# Nanobody replacements against a DUF3253 domain-containing protein

The nanobody covers a mostly helical surface on a DUF3253 domain-containing protein from leotiomyceta, where alanines and larger nonpolar side chains lie beside several acidic residues. All structures here are computed, and every statement about binding is a prediction drawn from a modeled interface rather than a measurement.

Target sequence: MPTPQNPLHTHLIRLLDARAYPKTICPSEVARALSASELQALDASEWRDVMPAIREAVWEMRDRGEVEIMQRGEVLGSEVGLEDVRGPIRVRLVRGNES

Starting nanobody: AVQLQASGGGFVQPGGSLRLSCAASGFTFSLRAMGWFRQAPGKEREFVSAISMVFGFTYYADSVKGRFTISRDNSKNTVYLQMNSLRAEDTATYYCARYKVGSLRYNSPPGGYDVWGQGTQVTVSS

Structure prediction before any mutation:
């Protein structure tokens, strides 16, 4: 039986697909898109609780070549891991994966 | 308490199959990536497979790729390892583990994982 789709998956893909290249999204947009019932299903008290999971998902997509992660207008190099980054990030689909 | 309980090991002939299960409790399973490691006598614990939480992407050591399949069932708080085409060199104690928040590389050394199961023995007779 297929695993039920994670609501973070749904919102992350929807927001990325809707944002036209070269524009970006912020990971907090994904977290804030969760409904109260989705938060409860994830056993989260508030949207900030899911931010670590969203950031990990974004890095997974980057490592697979699906998105670019940006800071201060520049695409982060492939050698930059989640643990190395400080401050806000922006995310967009790689050109050619546009919605 | 946070616990991981691995099961499903046993004796099998080369070319055979086994399915390992790892039941999780005490944490929000759907928000954590999970992995399998193994350790043969006299060797270091080595990465076998991992599965992410949001997308369910799967990761495999080169030595098992194409033969092993990791999966998860969030409704049962369980991660599985289907092991096919088993070889003598697959003989080891298999451990499930919970990926540490903030670490990204699932095929990392064991230090990237913060909770471990007791392990289940897999023996492939040669």
């Amino acid at each position: 039986m297929p695993t039920p789709q994670n609501p973070l998956h749904t919102h992350l893909i929807r927001l990325l697909d809707a944002r036209a290249y070269p524009k970006t999204i912020c990971p907090s947009e994904v977290a804030r898109a969760l409904s109260a019932s989705e938060l409860q299903a994830l056993d989260a008290s508030e949207w900030r609780d899911v931010m670590p999971a969203i950031r990990e998902a974004v890095w997974e997509m980057r490592d697979r070549g699906e998105v670019e992660i940006m800071q201060r207008g520049e695409v982060l190099g492939s050698e930059v891991g989640l643990e190395d980054v400080r401050g806000p990030i922006r995310v967009r689909l790689v050109r050619g994966n546009e919605s | 308490a946070v616990q991981l309980q691995a099961s499903g090991g046993g004796f099998v002939q080369p070319g055979g199959s086994l399915r390992l299960s790892c039941a999780a409790s005490g944490f929000t399973f759907s928000l954590r990536a999970m992995g399998w490691f193994r350790q043969a006598p006299g060797k270091e614990r080595e990465f076998v497979s991992a599965i992410s939480m949001v997308f369910g992407f799967t990761y495999y050591a080169d030595s098992v790729k194409g033969r092993f399949t990791i999966s998860r069932d969030n409704s049962k708080n369980t991660v599985y390892l289907q092991m096919n085409s088993l070889r003598a060199e697959d003989t080891a104690t298999y451990y499930c583990a919970r990926y540490k928040v903030g670490s990204l590389r699932y095929n990392s050394p064991p230090g990237g994982y913060d909770v471990w199961g007791q392990g289940t023995q897999v023996t492939v007779s040669s």

Numbering is sequential along each chain and follows no antibody scheme. At the start, CDR2 sets V54 and F55 against a largely nonpolar patch around target H9 and A57, while its S52 and Y59 hydrogen-bond to target E60. CDR1 lies against target L42, D43 and A53, and CDR3 reaches target E56, W59 and E60. Each step modifies the current lead, meaning the best design so far, and is compared with it.

## Step 1: G102L

G102L in CDR3 is expected to reduce affinity. The glycine hydrogen-bonds through its backbone to target E56, whereas the leucine variant cannot be placed reliably on the target. The loop may need glycine's flexibility or small size here, and G102 stays.

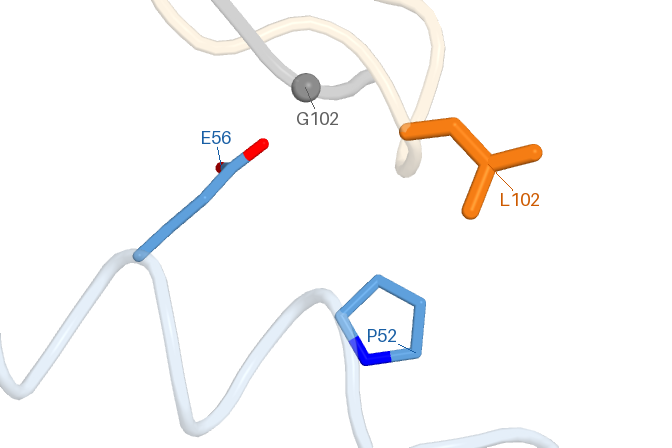
G102L near target P52 and E56, with the old residue in gray, the new side chain in orange and target residues in blue. Dashes in these pictures mark polar contacts in a single prediction; only those that persist from model to model count as bonds in the text.

## Step 2: S52M and F55H

Together, S52M and F55H in CDR2 score below the current lead. S52 hydrogen-bonds to target E60, and F55 rests against target H9, L12, I13, A57 and M61. The variant has no dependable modeled position. Losing the hydroxyl or putting a more polar ring on that patch could each be responsible, and neither replacement is kept.

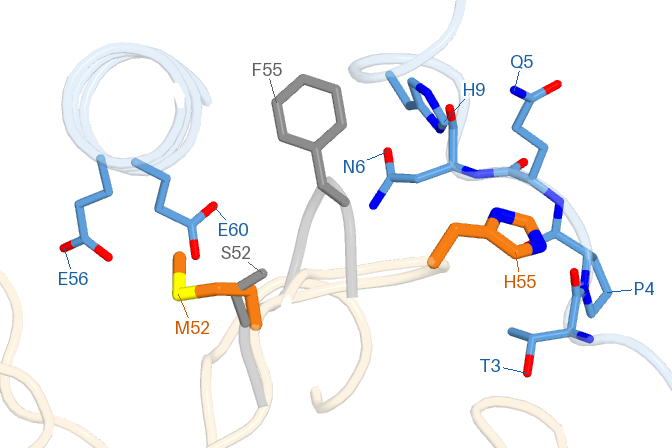
S52M and F55H, overlaid on the earlier pose, with target residues including N6, H9, E56 and E60.

## Step 3: S52R

S52R alone scores below the current lead. Arginine might seem a natural partner for target E60, but the serine's hydrogen bond gives way to a complex whose arrangement is uncertain. Since methionine also appears in a losing variant, the likely reading is that this site has little room for a long side chain. Serine remains.

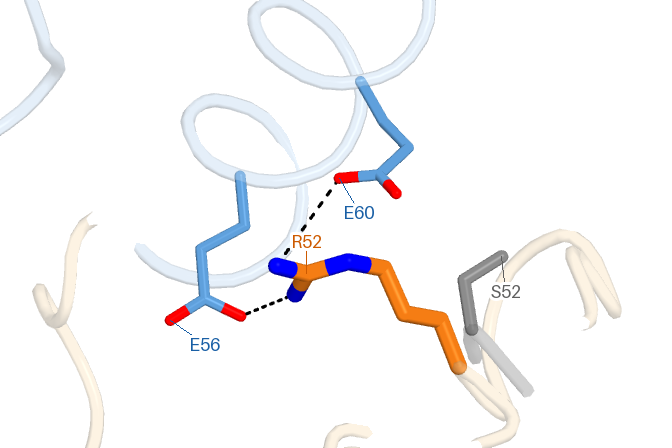
S52R beside target E56 and E60.

## Step 4: V54W and V101K

Combining V54W in CDR2 with V101K in CDR3 is expected to reduce affinity. V54 nestles among target L8, H9, A53 and A57, while V101 only grazes target P52 and E56. The model finds no convincing placement for the variant. Crowding by tryptophan is plausible, although the lysine's part cannot be separated out. Both valines stay.

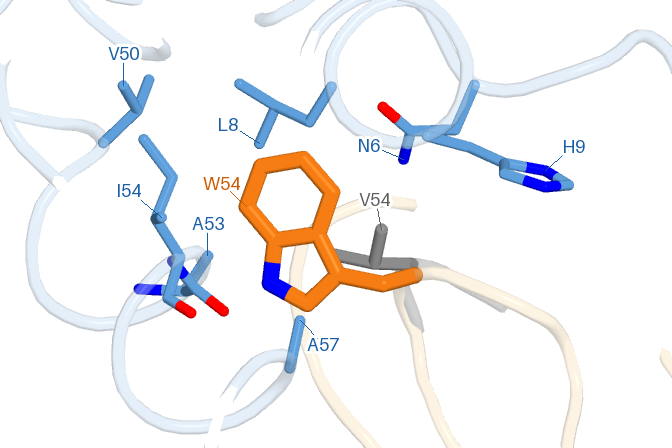
V54W, overlaid on the earlier pose, among target residues including L8, H9, A53 and A57.

## Step 5: T28P

T28P in CDR1 scores far above the current lead and is carried forward. Proline leans on target D43 just as threonine does, and across the interface binder V101 now settles against target P52. The local contact does little to explain so large a gain. Proline restricts the backbone and may hold CDR1 in a shape that seats the whole nanobody better.

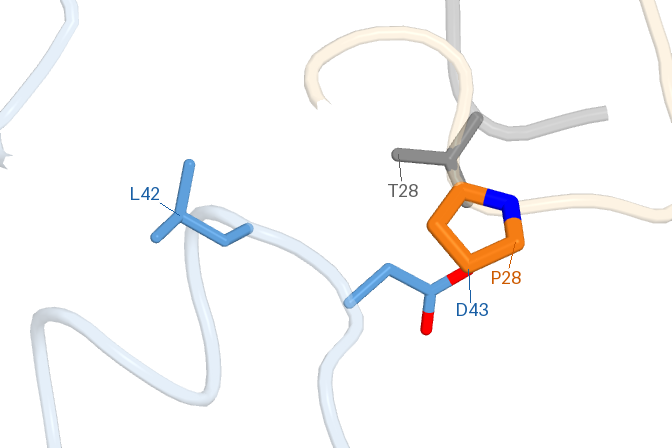
T28P next to target L42 and D43.

## Step 6: L104D

L104D in CDR3 is expected to reduce affinity sharply. Leucine lies against target E56, W59 and E60, and with aspartate the binding arrangement becomes unreliable. A carboxylate so close to two glutamates probably brings charge repulsion. The replacement is dropped.

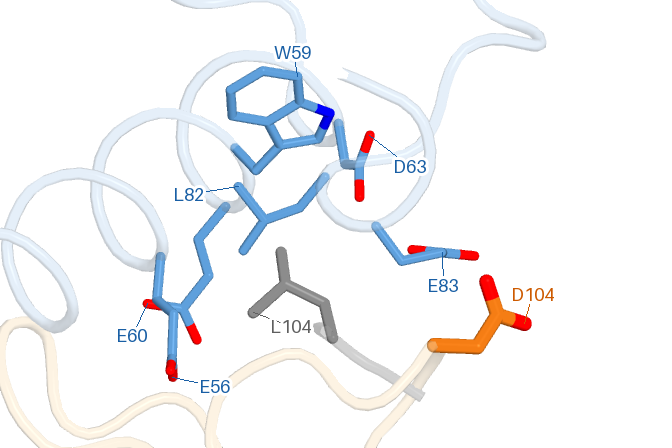
L104D, overlaid on the earlier pose, with target residues including E56, W59, E60 and D63.

## Step 7: L104G

L104G scores above the current lead and is adopted. Glycine gives up leucine's contacts with target E56, W59 and E60 and only brushes target E83. Those contacts are therefore dispensable, which suggests that the aspartate result reflects added charge more than lost packing. Glycine may let CDR3 relax into a better shape.

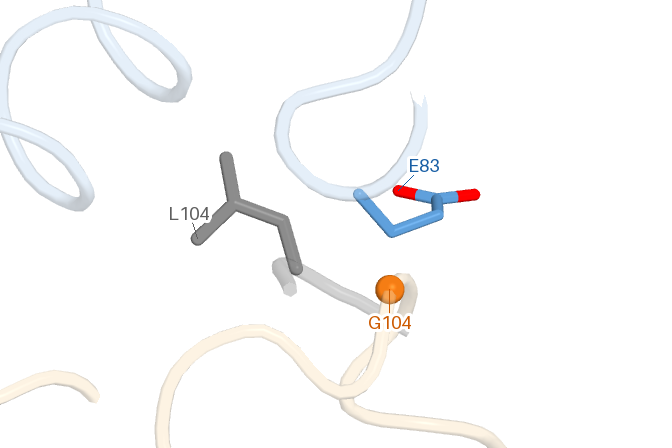
L104G near target E83, with the earlier binder overlaid on the new pose.

## Step 8: M53A

M53A in CDR2 is expected to enhance affinity and joins the current lead. The backbone hydrogen bond to target N6 survives, while methionine's packing against target A53 and E56 disappears. Binder Y99 now meets target E56, and binder G102 loses its backbone bond to that glutamate. The smaller side chain may give the loops room to rearrange around it.

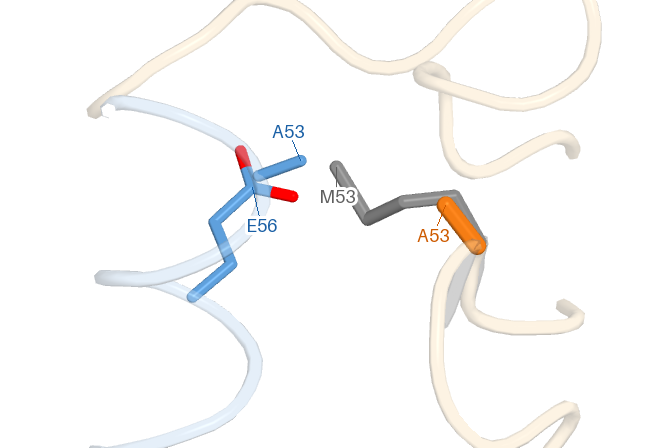
Binder M53A opposite target A53 and E56.

## Step 9: P28Y

With P28Y, the design scores far below the current lead. Tyrosine keeps the contact with target D43, extends over target A44 and D49, and hydrogen-bonds to target S45 and D49. These added contacts do not explain the loss. Proline's backbone restraint may be worth more than any of them, and P28 stays.

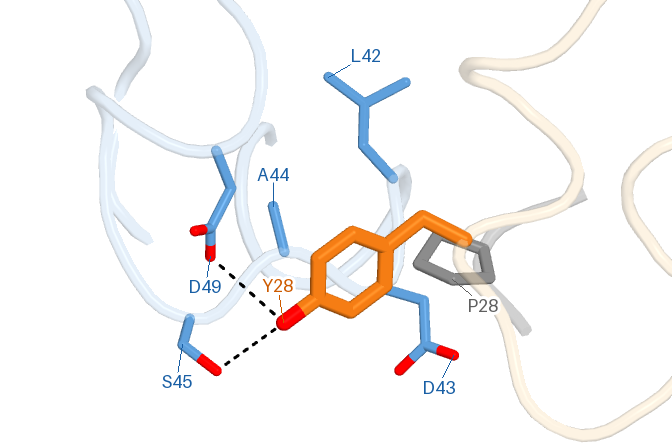
P28Y alongside target L42, D43, A44, S45 and D49.

## Step 10: F55M and Y99F

F55M in CDR2 and Y99F in CDR3 together score above the current lead, and both are carried forward. Methionine retains target H9, A57 and M61 but no longer reaches target L12 or I13. F99 rests on target E56 as the tyrosine does. A flexible nonpolar chain may fit the patch more easily, or removing the hydroxyl may make the ring cheaper to bury, but neither replacement can be credited alone.

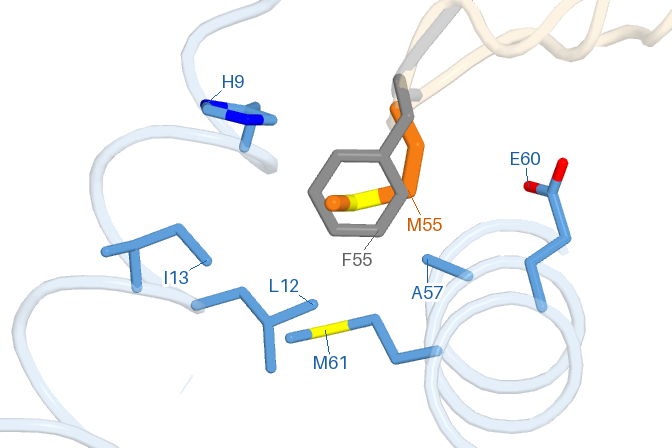
F55M with target H9, L12, I13, A57, E60 and M61.

## Step 11: A33G and F57L

A33G in CDR1 with F57L in CDR2 scores about level with the current lead. Glycine loses alanine's faint contact with target E56, and leucine takes over the ring's packing against target E60 and R64. Binder M55 also gains contact with target E60, and binder Y106 hydrogen-bonds to target E56. Position 57 appears not to need an aromatic ring, but the pair is not adopted.

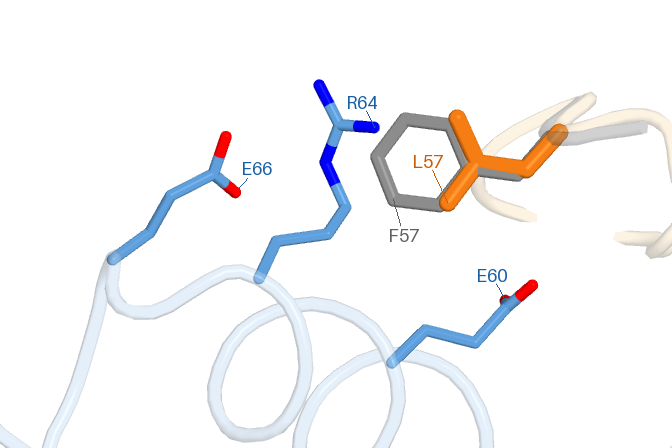
F57L beside target E60, R64 and E66.

## Step 12: V101Y and P109N

The CDR3 replacements V101Y and P109N leave predicted affinity essentially unchanged. Tyrosine keeps valine's contact with target P52 and adds target A53, while position 109 makes no lasting contact as either residue. There seems to be room for a larger side chain at 101, with no evident reward in this pairing. Neither is kept.

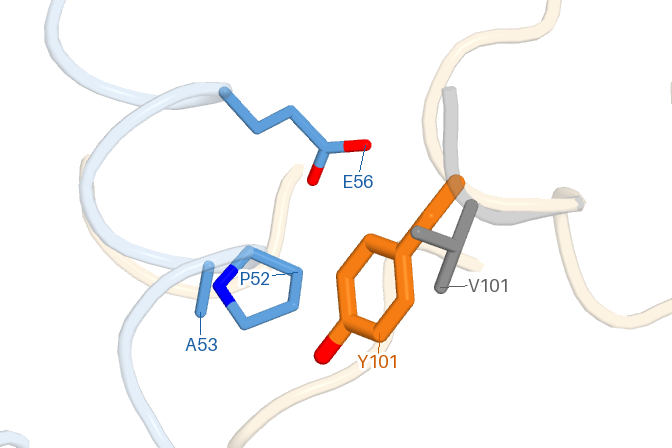
V101Y with target P52, A53 and E56.

## Step 13: Y106N

Y106N in CDR3 scores on a par with the current lead. Tyrosine lies against target E60, whereas asparagine has no consistent partner, and binder R105 comes close to the similarly charged target R62. Both changes look unfavorable, so the contacts do not account for the even result. Y106 stays, though it seems dispensable.

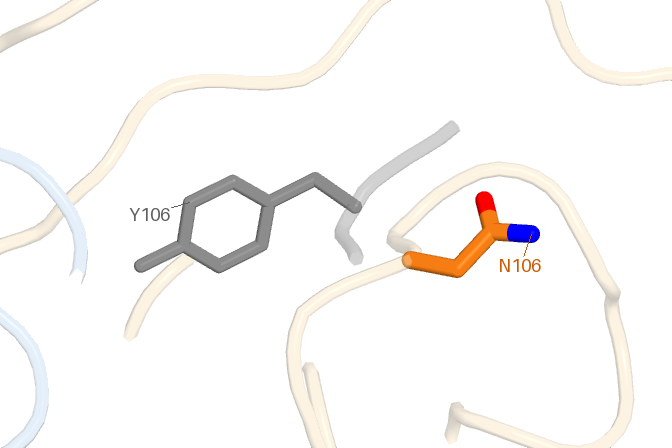
Y106N, with the earlier binder overlaid on the new pose and no target residue close enough to draw.

## Step 14: S103Y

S103Y in CDR3 is expected to leave affinity about the same. Serine and tyrosine both merely skim target E83, so the ring finds little to pack against. Binder G102 regains its backbone hydrogen bond to target E56 without a net benefit, and the current lead stands.

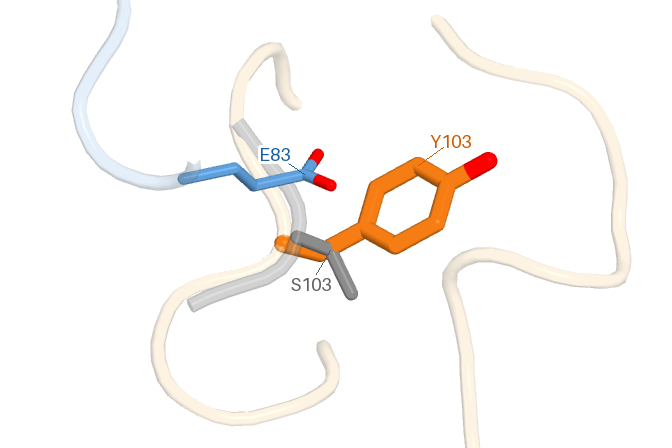
S103Y near target E83.

## Step 15: S103V

S103V also scores level with the current lead. Valine has the same glancing contact with target E83 as serine. With polar, aromatic and branched side chains faring alike, position 103 probably lies at the fringe of the interface. Serine is retained.

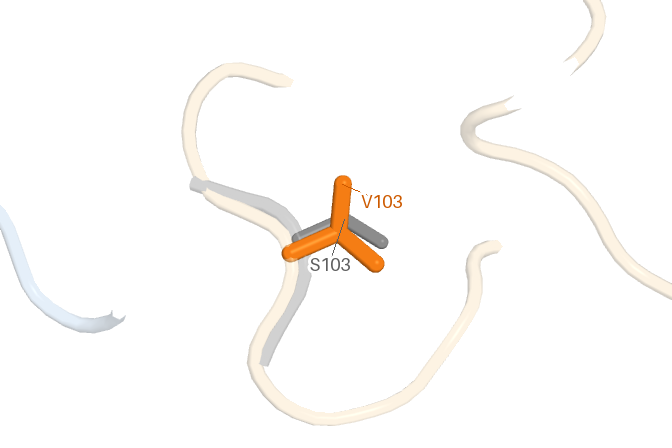
S103V, with no target residue close enough to draw.

## Step 16: V54N

V54N in CDR2 is expected to reduce affinity greatly. Valine fits among target L8, H9, A53 and A57, and the asparagine variant has no trustworthy placement. The two side chains are similar in size, so the likely cost is burying a polar amide in mostly nonpolar surroundings. V54 stays.

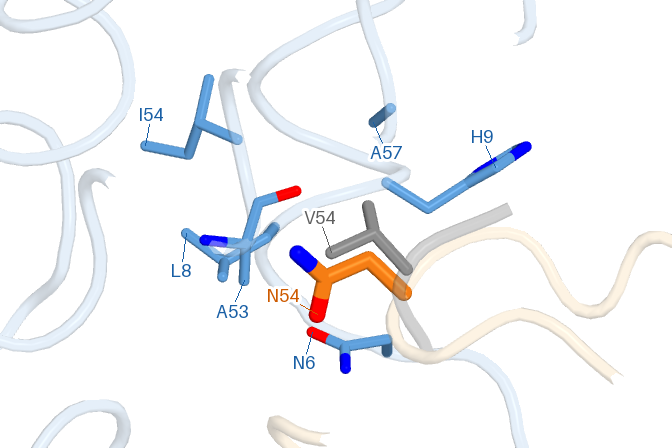
V54N, overlaid on the earlier pose, among target residues including L8, H9, A53 and A57.

## Step 17: P28Y

P28Y, now in a design carrying M55 and F99, scores below the current lead. This time tyrosine contacts only target D43, as proline does, and binder V101 loses its packing against target P52. That is the contact that arrives with T28P, which supports the idea that proline influences how the nanobody sits. Proline is kept.

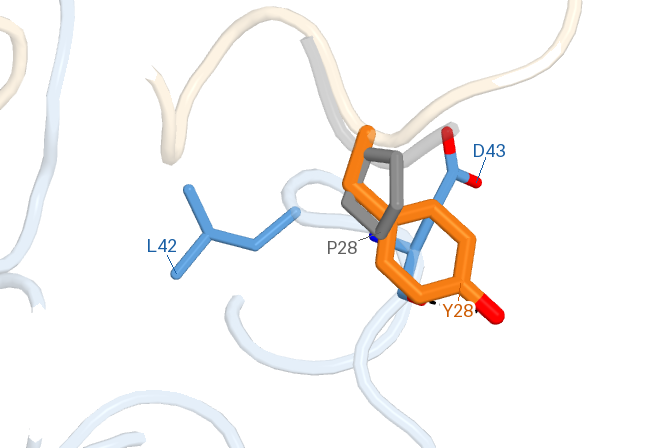
P28Y next to target L42 and D43.

## Step 18: A33G

On its own, A33G makes no appreciable difference to predicted affinity. The light touch on target E56 vanishes and binder Y106 hydrogen-bonds to that residue, as in step 11. These changes may offset each other or may both be minor. Alanine remains.

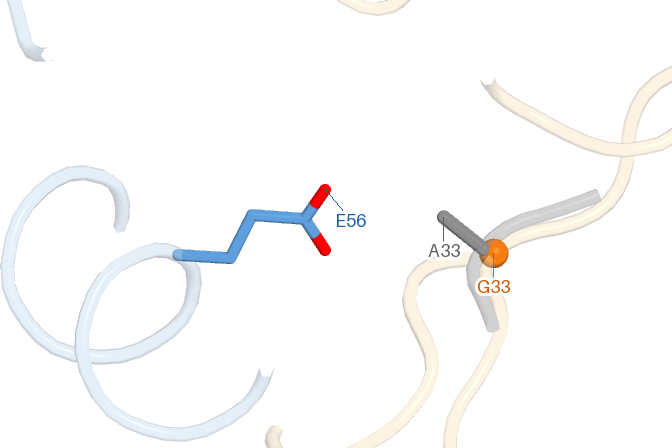
A33G near target E56.

## The design with T28P, M53A, F55M, Y99F and L104G

The best design overall is the one from step 10. It scores far above the start, and its interface is predicted with confidence.

Final nanobody: AVQLQASGGGFVQPGGSLRLSCAASGFPFSLRAMGWFRQAPGKEREFVSAISAVMGFTYYADSVKGRFTISRDNSKNTVYLQMNSLRAEDTATYYCARFKVGSGRYNSPPGGYDVWGQGTQVTVSS

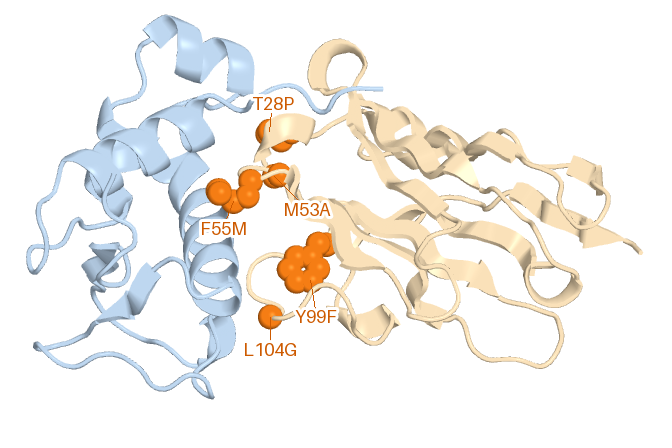
The whole final complex, with the target in pale blue, the binder in pale orange and side chains that differ from the start as orange spheres.

## What this target wants from a binder

The predictions favor an interface centered on CDR2. The patch around target L8, H9, A53, A57 and M61 suits a compact nonpolar residue at binder 54 and a larger nonpolar one at 55, where methionine does best in combination with F99. Target E60 takes hydrogen bonds from the hydroxyls of binder S52 and Y59, while position 57 covers target E60 and R64 with either phenylalanine or leucine.

Around this core, the models favor proline at binder 28 against target D43, and small residues at binder 53 and 104 even at the price of contacts. Binder L31 rests on target L42, V50 and A53, binder F99 and V101 meet target E56 and P52 respectively, and the backbones of binder S30 and A53 bond to target N6. Binder positions 33, 103 and 106 tolerate the replacements tried.

The predictions argue against long side chains at binder 52, a polar residue and possibly a bulky one at 54, tyrosine at 28, leucine at 102, and negative charge at 104 beside the target's glutamates. On this surface, they appear to reward fit and loop shape more than additional contacts.